The target surface covered by this nanobody spans a helix, the neighboring strands and the loops around them. It offers nonpolar side chains, backbone groups available for hydrogen bonding, and charges of both signs. The target is a ribosomal protein/NADH dehydrogenase domain-containing protein from Penicillium, possibly a single domain of it. Nothing here is measured: all structures and effects on binding are computational predictions.

Target sequence: MSGKYVFTQGLKELRFLFCQTSEASAATRSFLNRAYPTMKKHNPNTPIMMREAAGTQPRVFARYALGKEKQEALSGLTDAQIEDRITQLVKQSS

Starting nanobody: QVQLVESGGGSVQAGGSLRLSCVASGDTRSLLLMGWFRQAPGKEREGVAALLRRFDLTYYADSVKGRFTVSLDNAKNTVYLQMNSLKPEDTALYYCAAATEVRYDPLDESEYDYWGQGTQVTVSA

Predicted structure:
């Protein structure tokens, strides 16, 4: 389990919620544009969902074993700060 | 609701080119995944090409890689399929499809919520 964006086996699903046009979601869209291909390539059997909602603040949800879920607000973070948060979420087991 | 209308189909000799267009209208703001499918007579519908709106992310079936290119004009809400080096086995009814999210496989028809009525492409030997 090494390399960038290699998810822990305990991570069952990653979900991103964002607005397609808002400034509040701009860093989230930037991160997804550059990182999604690698995340999917390295984790082909893990759902990585992207869902748009007009006016929503950007968030990420991580679902783990036994129905455990975490979410993090991404508002106000830079692209690099978002990467740091995602890196932590995808490497933890709960 | 979303309506999808395909155009640009027709008959062409093997080796030729066609460009398909699909115009999306209605509540198109939330569309994220857009793709092209095809169904030859007596066969299952199969994914051909797909893209994620506002991302530089495209997907192609192995049988069309290097020959087909999917693209999007966001201002016109129009997705295109440029088909080059056409072969008789590309003969099919081509469908445009769209969805508000992506989950697992952009070329899987179960991902898509909205469908056009299709445009016929016929490639003669």
């Amino acid at each position: 389990m090494s390399g960038k964006y290699v998810f822990t086996q305990g991570l069952k699903e990653l979900r991103f919620l964002f607005c397609q046009t808002s400034e509040a979601s701009a860093a989230t869209r930037s991160f997804l544009n550059r990182a999604y291909p690698t995340m999917k390539k390295h984790n082909p059997n893990t759902p990585i969902m992207m869902r748009e909602a007009a006016g929503t603040q950007p968030r990420v949800f991580a679902r783990y074993a036994l129905g455990k879920e975490k979410q993090e607000a991404l508002s106000g973070l830079t692209d690099a700060q978002i990467e740091d948060r995602i890196t932590q979420l995808v490497k933890q087991s709960s | 609701q979303v309506q999808l209308v395909e155009s640009g189909g027709g008959s062409v000799q093997a080796g030729g080119s066609l460009r398909l267009s699909c115009v999306a209208s209605g509540d198109t703001r939330s569309l994220l995944l857009m793709g092209w499918f095809r169904q030859a007579p007596g066969k299952e519908r199969e994914g051909v090409a797909a893209l994620l709106r506002r991302f530089d992310l495209t997907y192609y079936a192995d049988s069309v890689k290097g020959r087909f290119t999917v693209s999007l004009d966001n201002a016109k809400n129009t997705v295109y399929l440029q088909m080059n080096s056409l072969k008789p086995e590309d003969t099919a009814l081509y469908y445009c499809a769209a969805a508000t999210e992506v989950r697992y496989d952009p070329l899987d028809e179960s991902e898509y919520d909205y469908w056009g009525q299709g445009t016929q492409v016929t490639v003669s030997a």

Residues are numbered sequentially along each chain, without an antibody numbering scheme. At the outset, binder L32 (CDR1), L52 (CDR2) and V102 (CDR3) gather around target M50, on a strand. Binder F55 and L57, both in CDR2, lie against the helix, while Y104 in CDR3 reaches a target loop. Each design mutates the running best, which is replaced only when predicted binding improves.

The first design combines S30L, D56S and L57S, and is expected to weaken the complex. It has no reliable pose, so only the old contacts offer clues. Binder L57 rests against target Y36 and P37, and a small, polar serine would probably cover them poorly, though the three mutations cannot be separated. The starting sequence remains the running best.

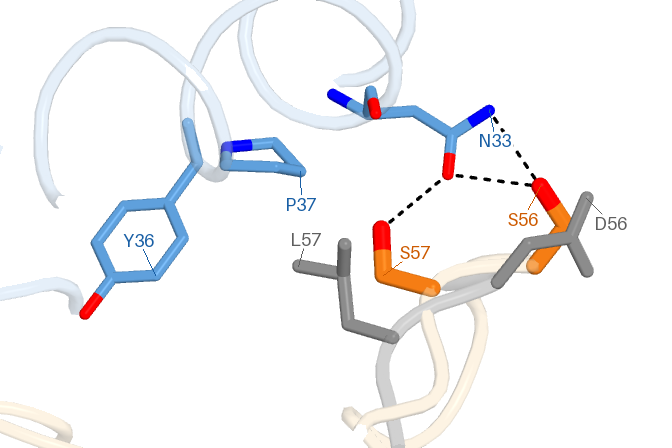
Binder mutations L57S and D56S near target N33, Y36 and P37, with old side chains in gray, new ones in orange and target residues in blue. The close-ups each come from a single predicted structure, whose polar contacts are dashed; some don't hold up in repeat predictions, and the text doesn't count them.

T100K with R103I has essentially no effect on predicted binding. In CDR3, lysine at 100 only grazes the target strand, as threonine does. Isoleucine at 103 keeps the contact with target M49 and adds a backbone hydrogen bond to target I48, without evident benefit. Neither mutation is kept.

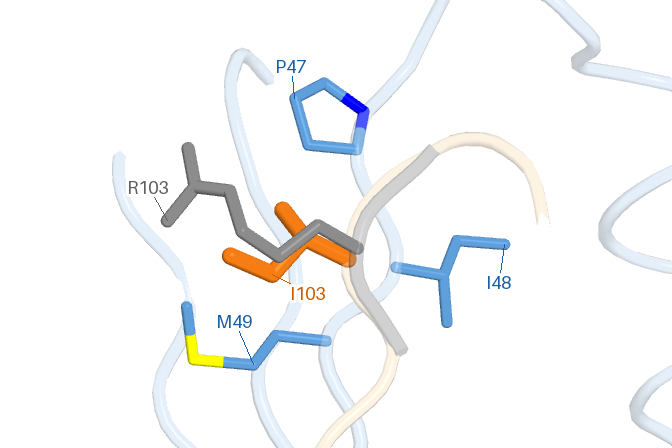
Binder mutation R103I beside target P47, I48 and M49.

The predicted effect of V102L on binding is strongly favorable. Both residues lie against target M50 and form a backbone hydrogen bond with it, but leucine, one carbon longer, also reaches target Y36. It probably fills a nonpolar space between strand and helix. Elsewhere, binder D56 and Y104 gain hydrogen bonds to target N33 and P44, respectively. This design becomes the running best.

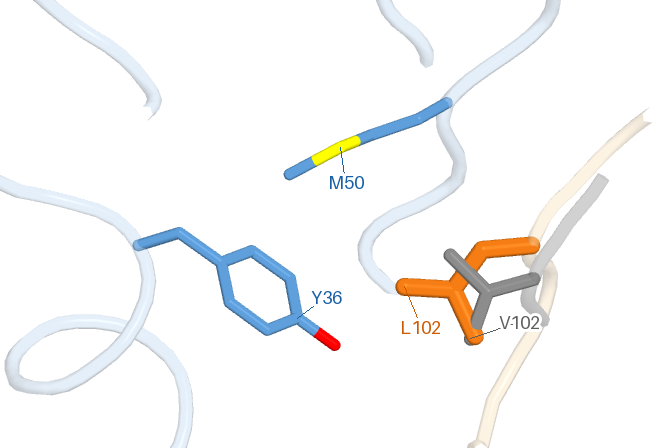
Binder mutation V102L with target Y36 and M50.

Consider S30R with R54G. Relative to the running best, predicted affinity is raised. In CDR1, serine at 30 hardly meets the target, whereas arginine forms a salt bridge with target E52 and a hydrogen bond to its backbone, despite the like charge of target R51 nearby. Glycine at 54 gives up contacts with target Q20 and T21, while its neighbor F55 gains contact with target L32 and M50. The charge pair is a plausible cause, though untested alone. Both mutations are carried forward.

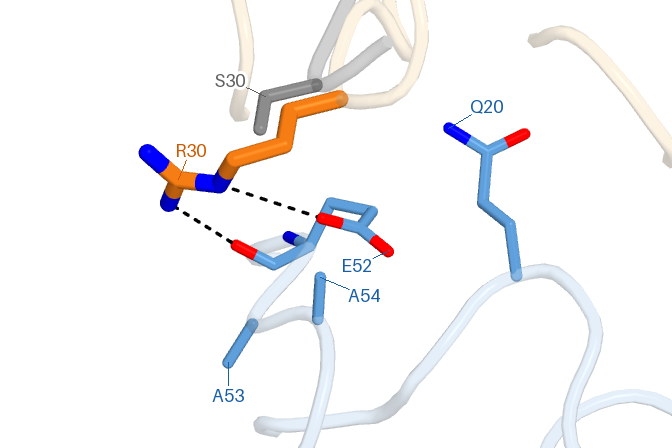
Binder mutation S30R near target Q20, E52, A53 and A54.

What R29S and R103A produce together is weaker predicted binding. Binder position 29 is marginal to the interface before and after, and alanine at 103 still touches target M49. Binder Y104 does lose contact with target P47, so shortening its neighbor may unsettle CDR3, but the contacts explain little.

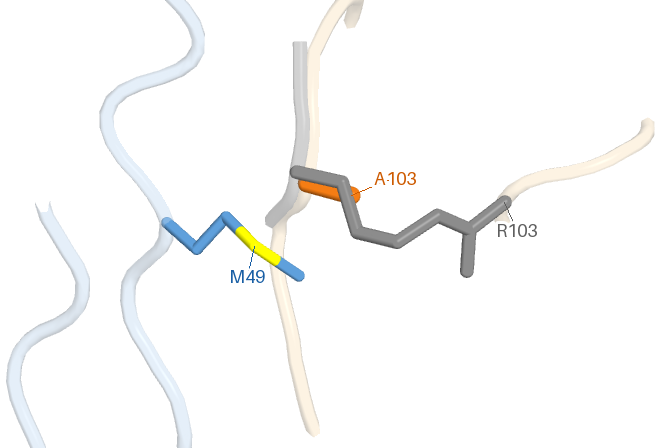
Binder mutation R103A beside target M49.

With L52F, Y104W and E111D, predicted target engagement is improved. Phenylalanine at 52 keeps leucine's contact with target M50 and extends to target Y36. The broader tryptophan at 104 covers target N45 as well as P47, and makes a backbone hydrogen bond to target K40. Position 111 has no stable contact in either form. Binder Y59 also meets target Y36, and binder D105 forms a salt bridge with target K40, although a few contacts lapse elsewhere. The larger rings plausibly bury more surface, but the credit belongs to the set, which becomes the running best.

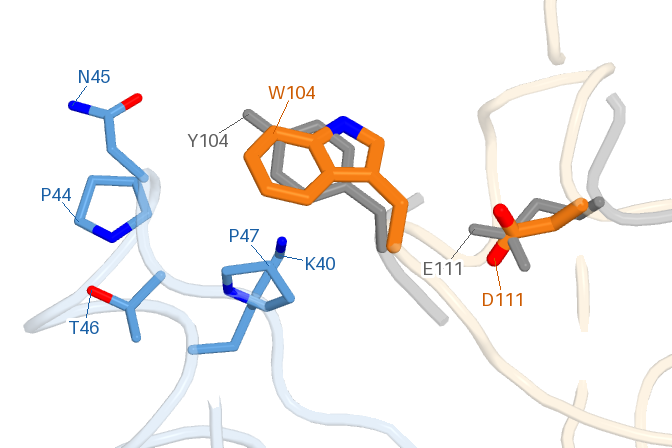
Binder mutations Y104W and E111D, with target K40 and P44 through P47.

F55Y, D56N and L57M together are expected to weaken the complex. Tyrosine at 55 gains a hydrogen bond to target Q20 but loses phenylalanine's contacts with target F18 and M50. Asparagine at 56 preserves the backbone bond to target N33, and methionine at 57 still covers target Y36 and P37. The lost nonpolar contacts at 55 are the likeliest cost.

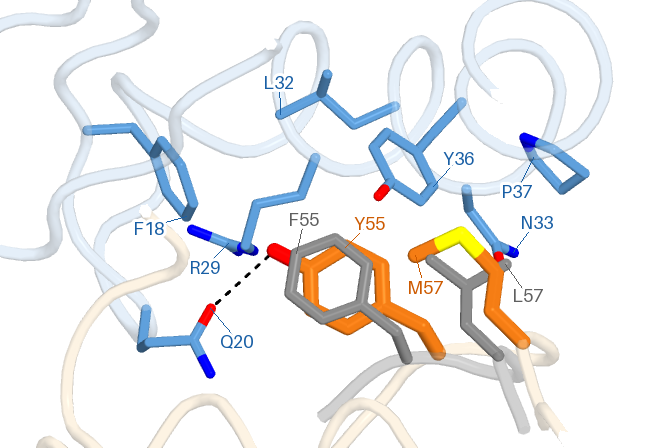
Binder mutations F55Y and L57M among target F18, Q20, R29, L32, N33, Y36 and P37.

Reverting two positions, through F52L and L102V, greatly weakens predicted binding. Both smaller residues still touch target M50, but neither reaches target Y36, and binder D105 loses its salt bridge. This supports the idea that the binder benefits from spanning both target residues.

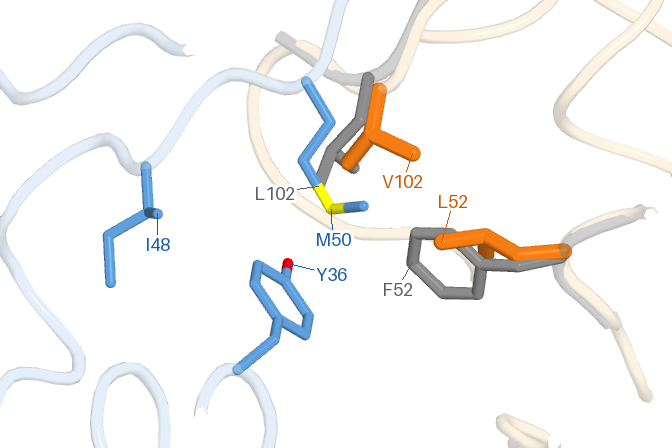
Binder mutations L102V and F52L near target Y36, I48 and M50.

The predicted effect of R30Y, L31S and F52G is strongly detrimental, and no dependable pose emerges. Tyrosine cannot reproduce the salt bridge from binder R30 to target E52, and glycine has no side chain to put against target Y36 and M50. Either loss could matter. Binder L31 bonds to target Q20 through backbone, so the role of its replacement is less clear.

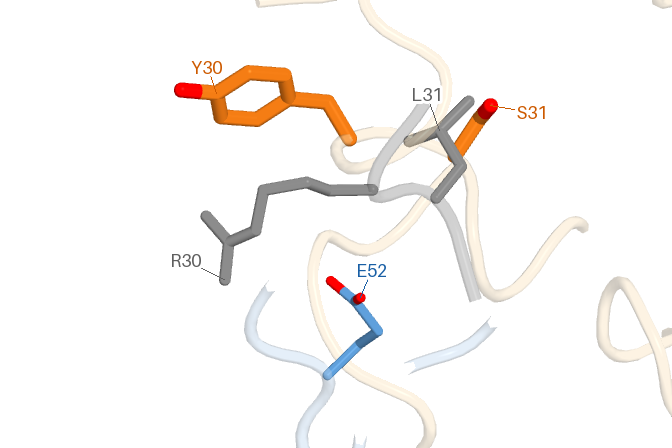
Binder mutations R30Y and L31S near target E52, with the variant laid onto the running best's pose.

Consider F52G alone. Relative to the running best, predicted affinity is sharply lowered. Position 52 leaves the interface, binder F55 loses target M50, and the salt bridge from binder D105 disappears. New contacts between binder D56 and target N33 do not compensate. The ring at 52 appears both to cover nonpolar surface and to support the surrounding contacts.

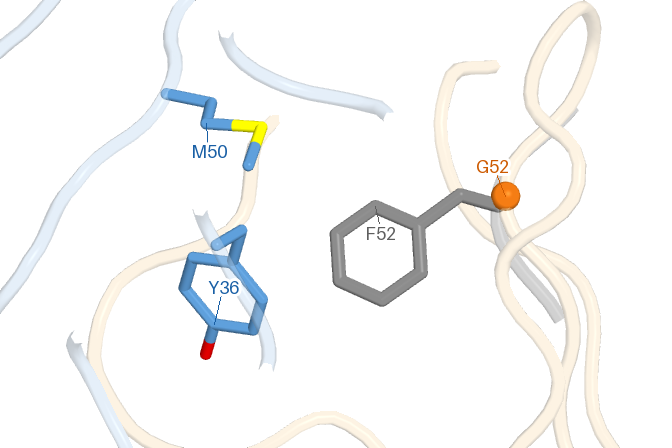
Binder mutation F52G with target Y36 and M50.

What L32V with D56T produces is weaker predicted binding. The shorter valine at binder position 32 trades target M50 for target E52, a poorer partner for a hydrocarbon side chain. Threonine at 56 adds a hydrogen bond to target N33, but binder R30 loses its bond to the target backbone and binder D105 its salt bridge. Uncovering the methionine may contribute to the decline.

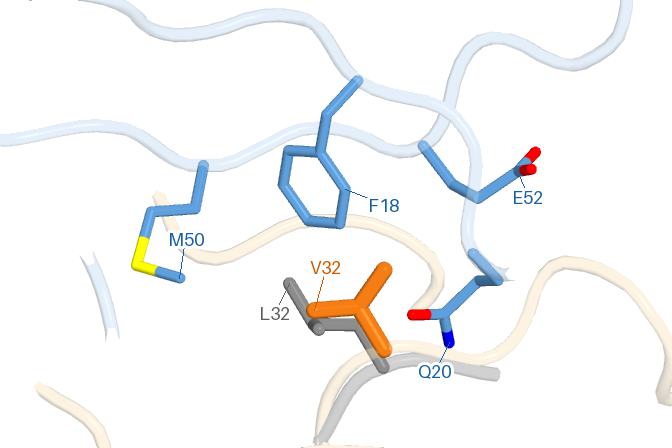
Binder mutation L32V among target F18, Q20, M50 and E52.

With F55W, E101D and L102F, predicted target engagement is greatly reduced. Locally, little looks amiss: tryptophan at 55 adds target L32 and a hydrogen bond to Q20, aspartate at 101 stays against target R51, and phenylalanine at 102 keeps leucine's partners. However, binder F52 loses target Y36, and binder W104 and D105 both release target K40. The added bulk may be displacing other parts of the binder.

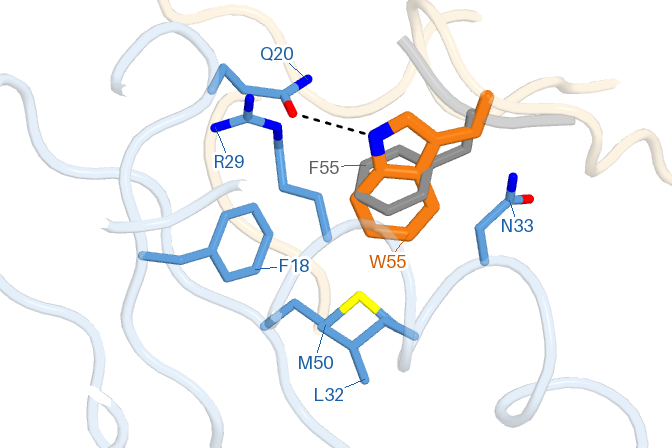
Binder mutation F55W among target F18, Q20, R29, L32, N33 and M50.

L31I, R53S and L102Y together are expected to weaken the complex considerably. Position 31 keeps its backbone bond to target Q20, and position 53 stays peripheral. Tyrosine at 102 hydrogen-bonds to target Y36 and retains the backbone bond to target M50, but no longer nestles against that methionine. Binder Y59 loses target Y36, and binder D105 loses K40. A large ring with a polar tip probably fits this space poorly.

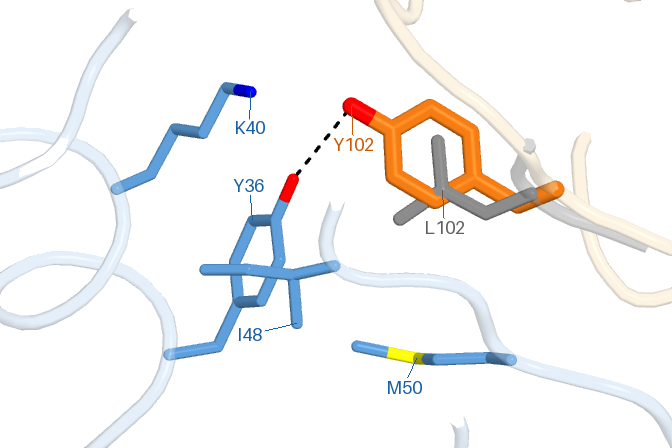
Binder mutation L102Y near target Y36, K40, I48 and M50.

L102F by itself greatly weakens predicted binding. The ring touches the same target residues as leucine, yet binder F52 loses target Y36, binder F55 loses target M50, and binder W104 loses its bond to target K40. Crowding is the likely reason, and could account for much of the decline in both earlier designs with a ring here. Valine seems too short for this site and the aromatics too bulky.

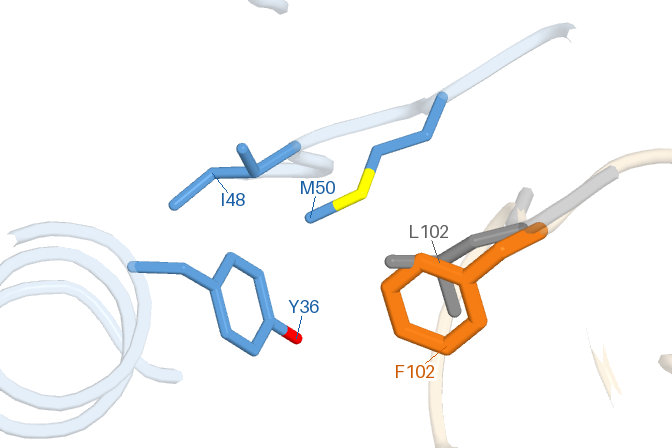
Binder mutation L102F near target Y36, I48 and M50.

The predicted effect of F55I with P106L is detrimental. Isoleucine at 55 keeps nonpolar contact with target F18 and M50, and leucine at 106 meets target Y36 more fully than proline does. However, the salt bridges to target E52 and K40 both disappear. Replacing the rigid proline next to binder D105 may reshape CDR3, although neither mutation is tested alone.

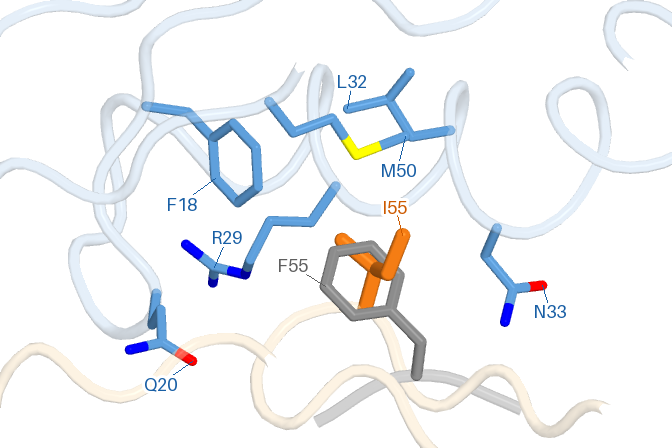
Binder mutation F55I among target F18, Q20, R29, L32, N33 and M50.

Consider R103G with D105N. Relative to the running best, predicted affinity is much lower. Asparagine at 105 resembles aspartate in shape but lacks its charge, and the contact with target K40 vanishes. Position 103 only brushes the target either way, though glycine may loosen the loop. Binder R30 also loses its salt bridge. Lost charge pairing and added flexibility are both plausible causes.

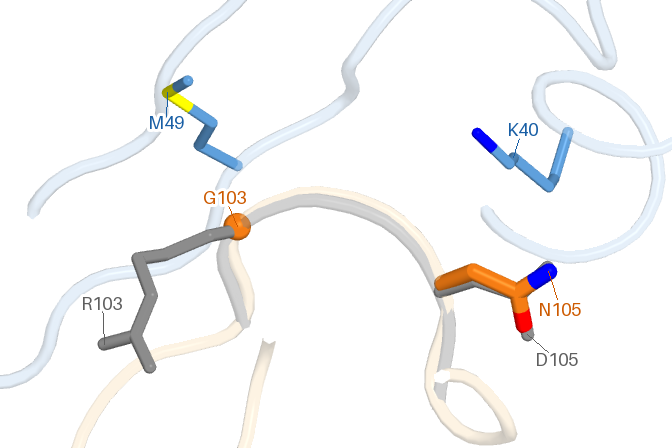
Binder mutations R103G and D105N with target K40 and M49.

What F55Y produces on its own is weaker predicted binding. As before, tyrosine gains a hydrogen bond to target Q20 and gives up target F18 and M50. Satisfying the hydroxyl may draw the ring away from its nonpolar partners. This mutation could therefore explain the earlier decline seen alongside D56N and L57M.

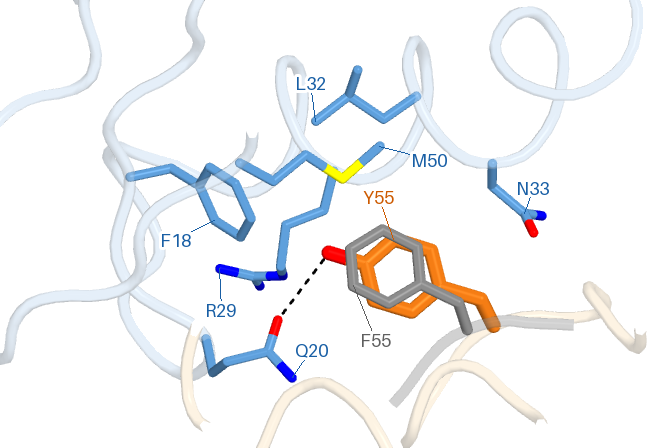
Binder mutation F55Y among target F18, Q20, R29, L32, N33 and M50.

The best design overall carries S30R, L52F, R54G, V102L, Y104W and E111D. It is predicted to bind far better than the starting nanobody, with a confidently modelled interface.

Its sequence is: QVQLVESGGGSVQAGGSLRLSCVASGDTRRLLLMGWFRQAPGKEREGVAALFRGFDLTYYADSVKGRFTVSLDNAKNTVYLQMNSLKPEDTALYYCAAATELRWDPLDESDYDYWGQGTQVTVSA

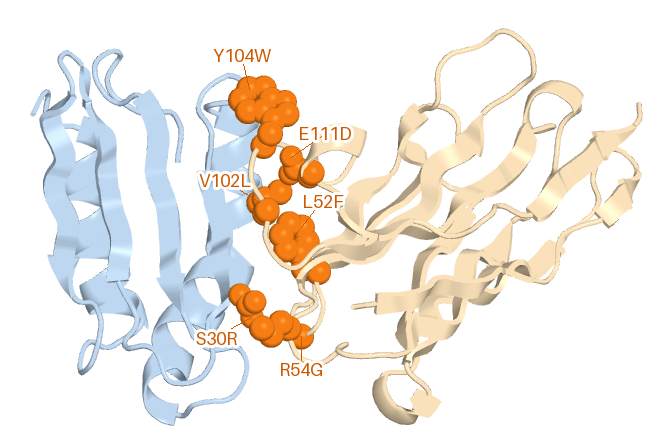
The final complex, with the target in pale blue, the binder in pale orange and the side chains that differ from the start as orange spheres.

The predictions favor a closely fitted nonpolar core around target Y36 and M50. The clearest preferences, each backed by single mutations, are leucine at binder position 102 and phenylalanine at 52 and 55. Binder L32, L57 and Y59 extend this core, and W104 covers the target loop at N45 and P47. At the edges, the favored design places a positive side chain at binder position 30 opposite target E52 and a negative one at 105 opposite target K40, although the evidence for these charges and for the tryptophan comes from combined mutations.

The predictions disfavor emptying position 52, shortening 102 or giving it an aromatic ring, and adding a hydroxyl at 55. An extra hydrogen bond is no guarantee of improvement on this surface: the favored side chains fill the nonpolar space while leaving neighboring contacts and the flanking salt bridges in place.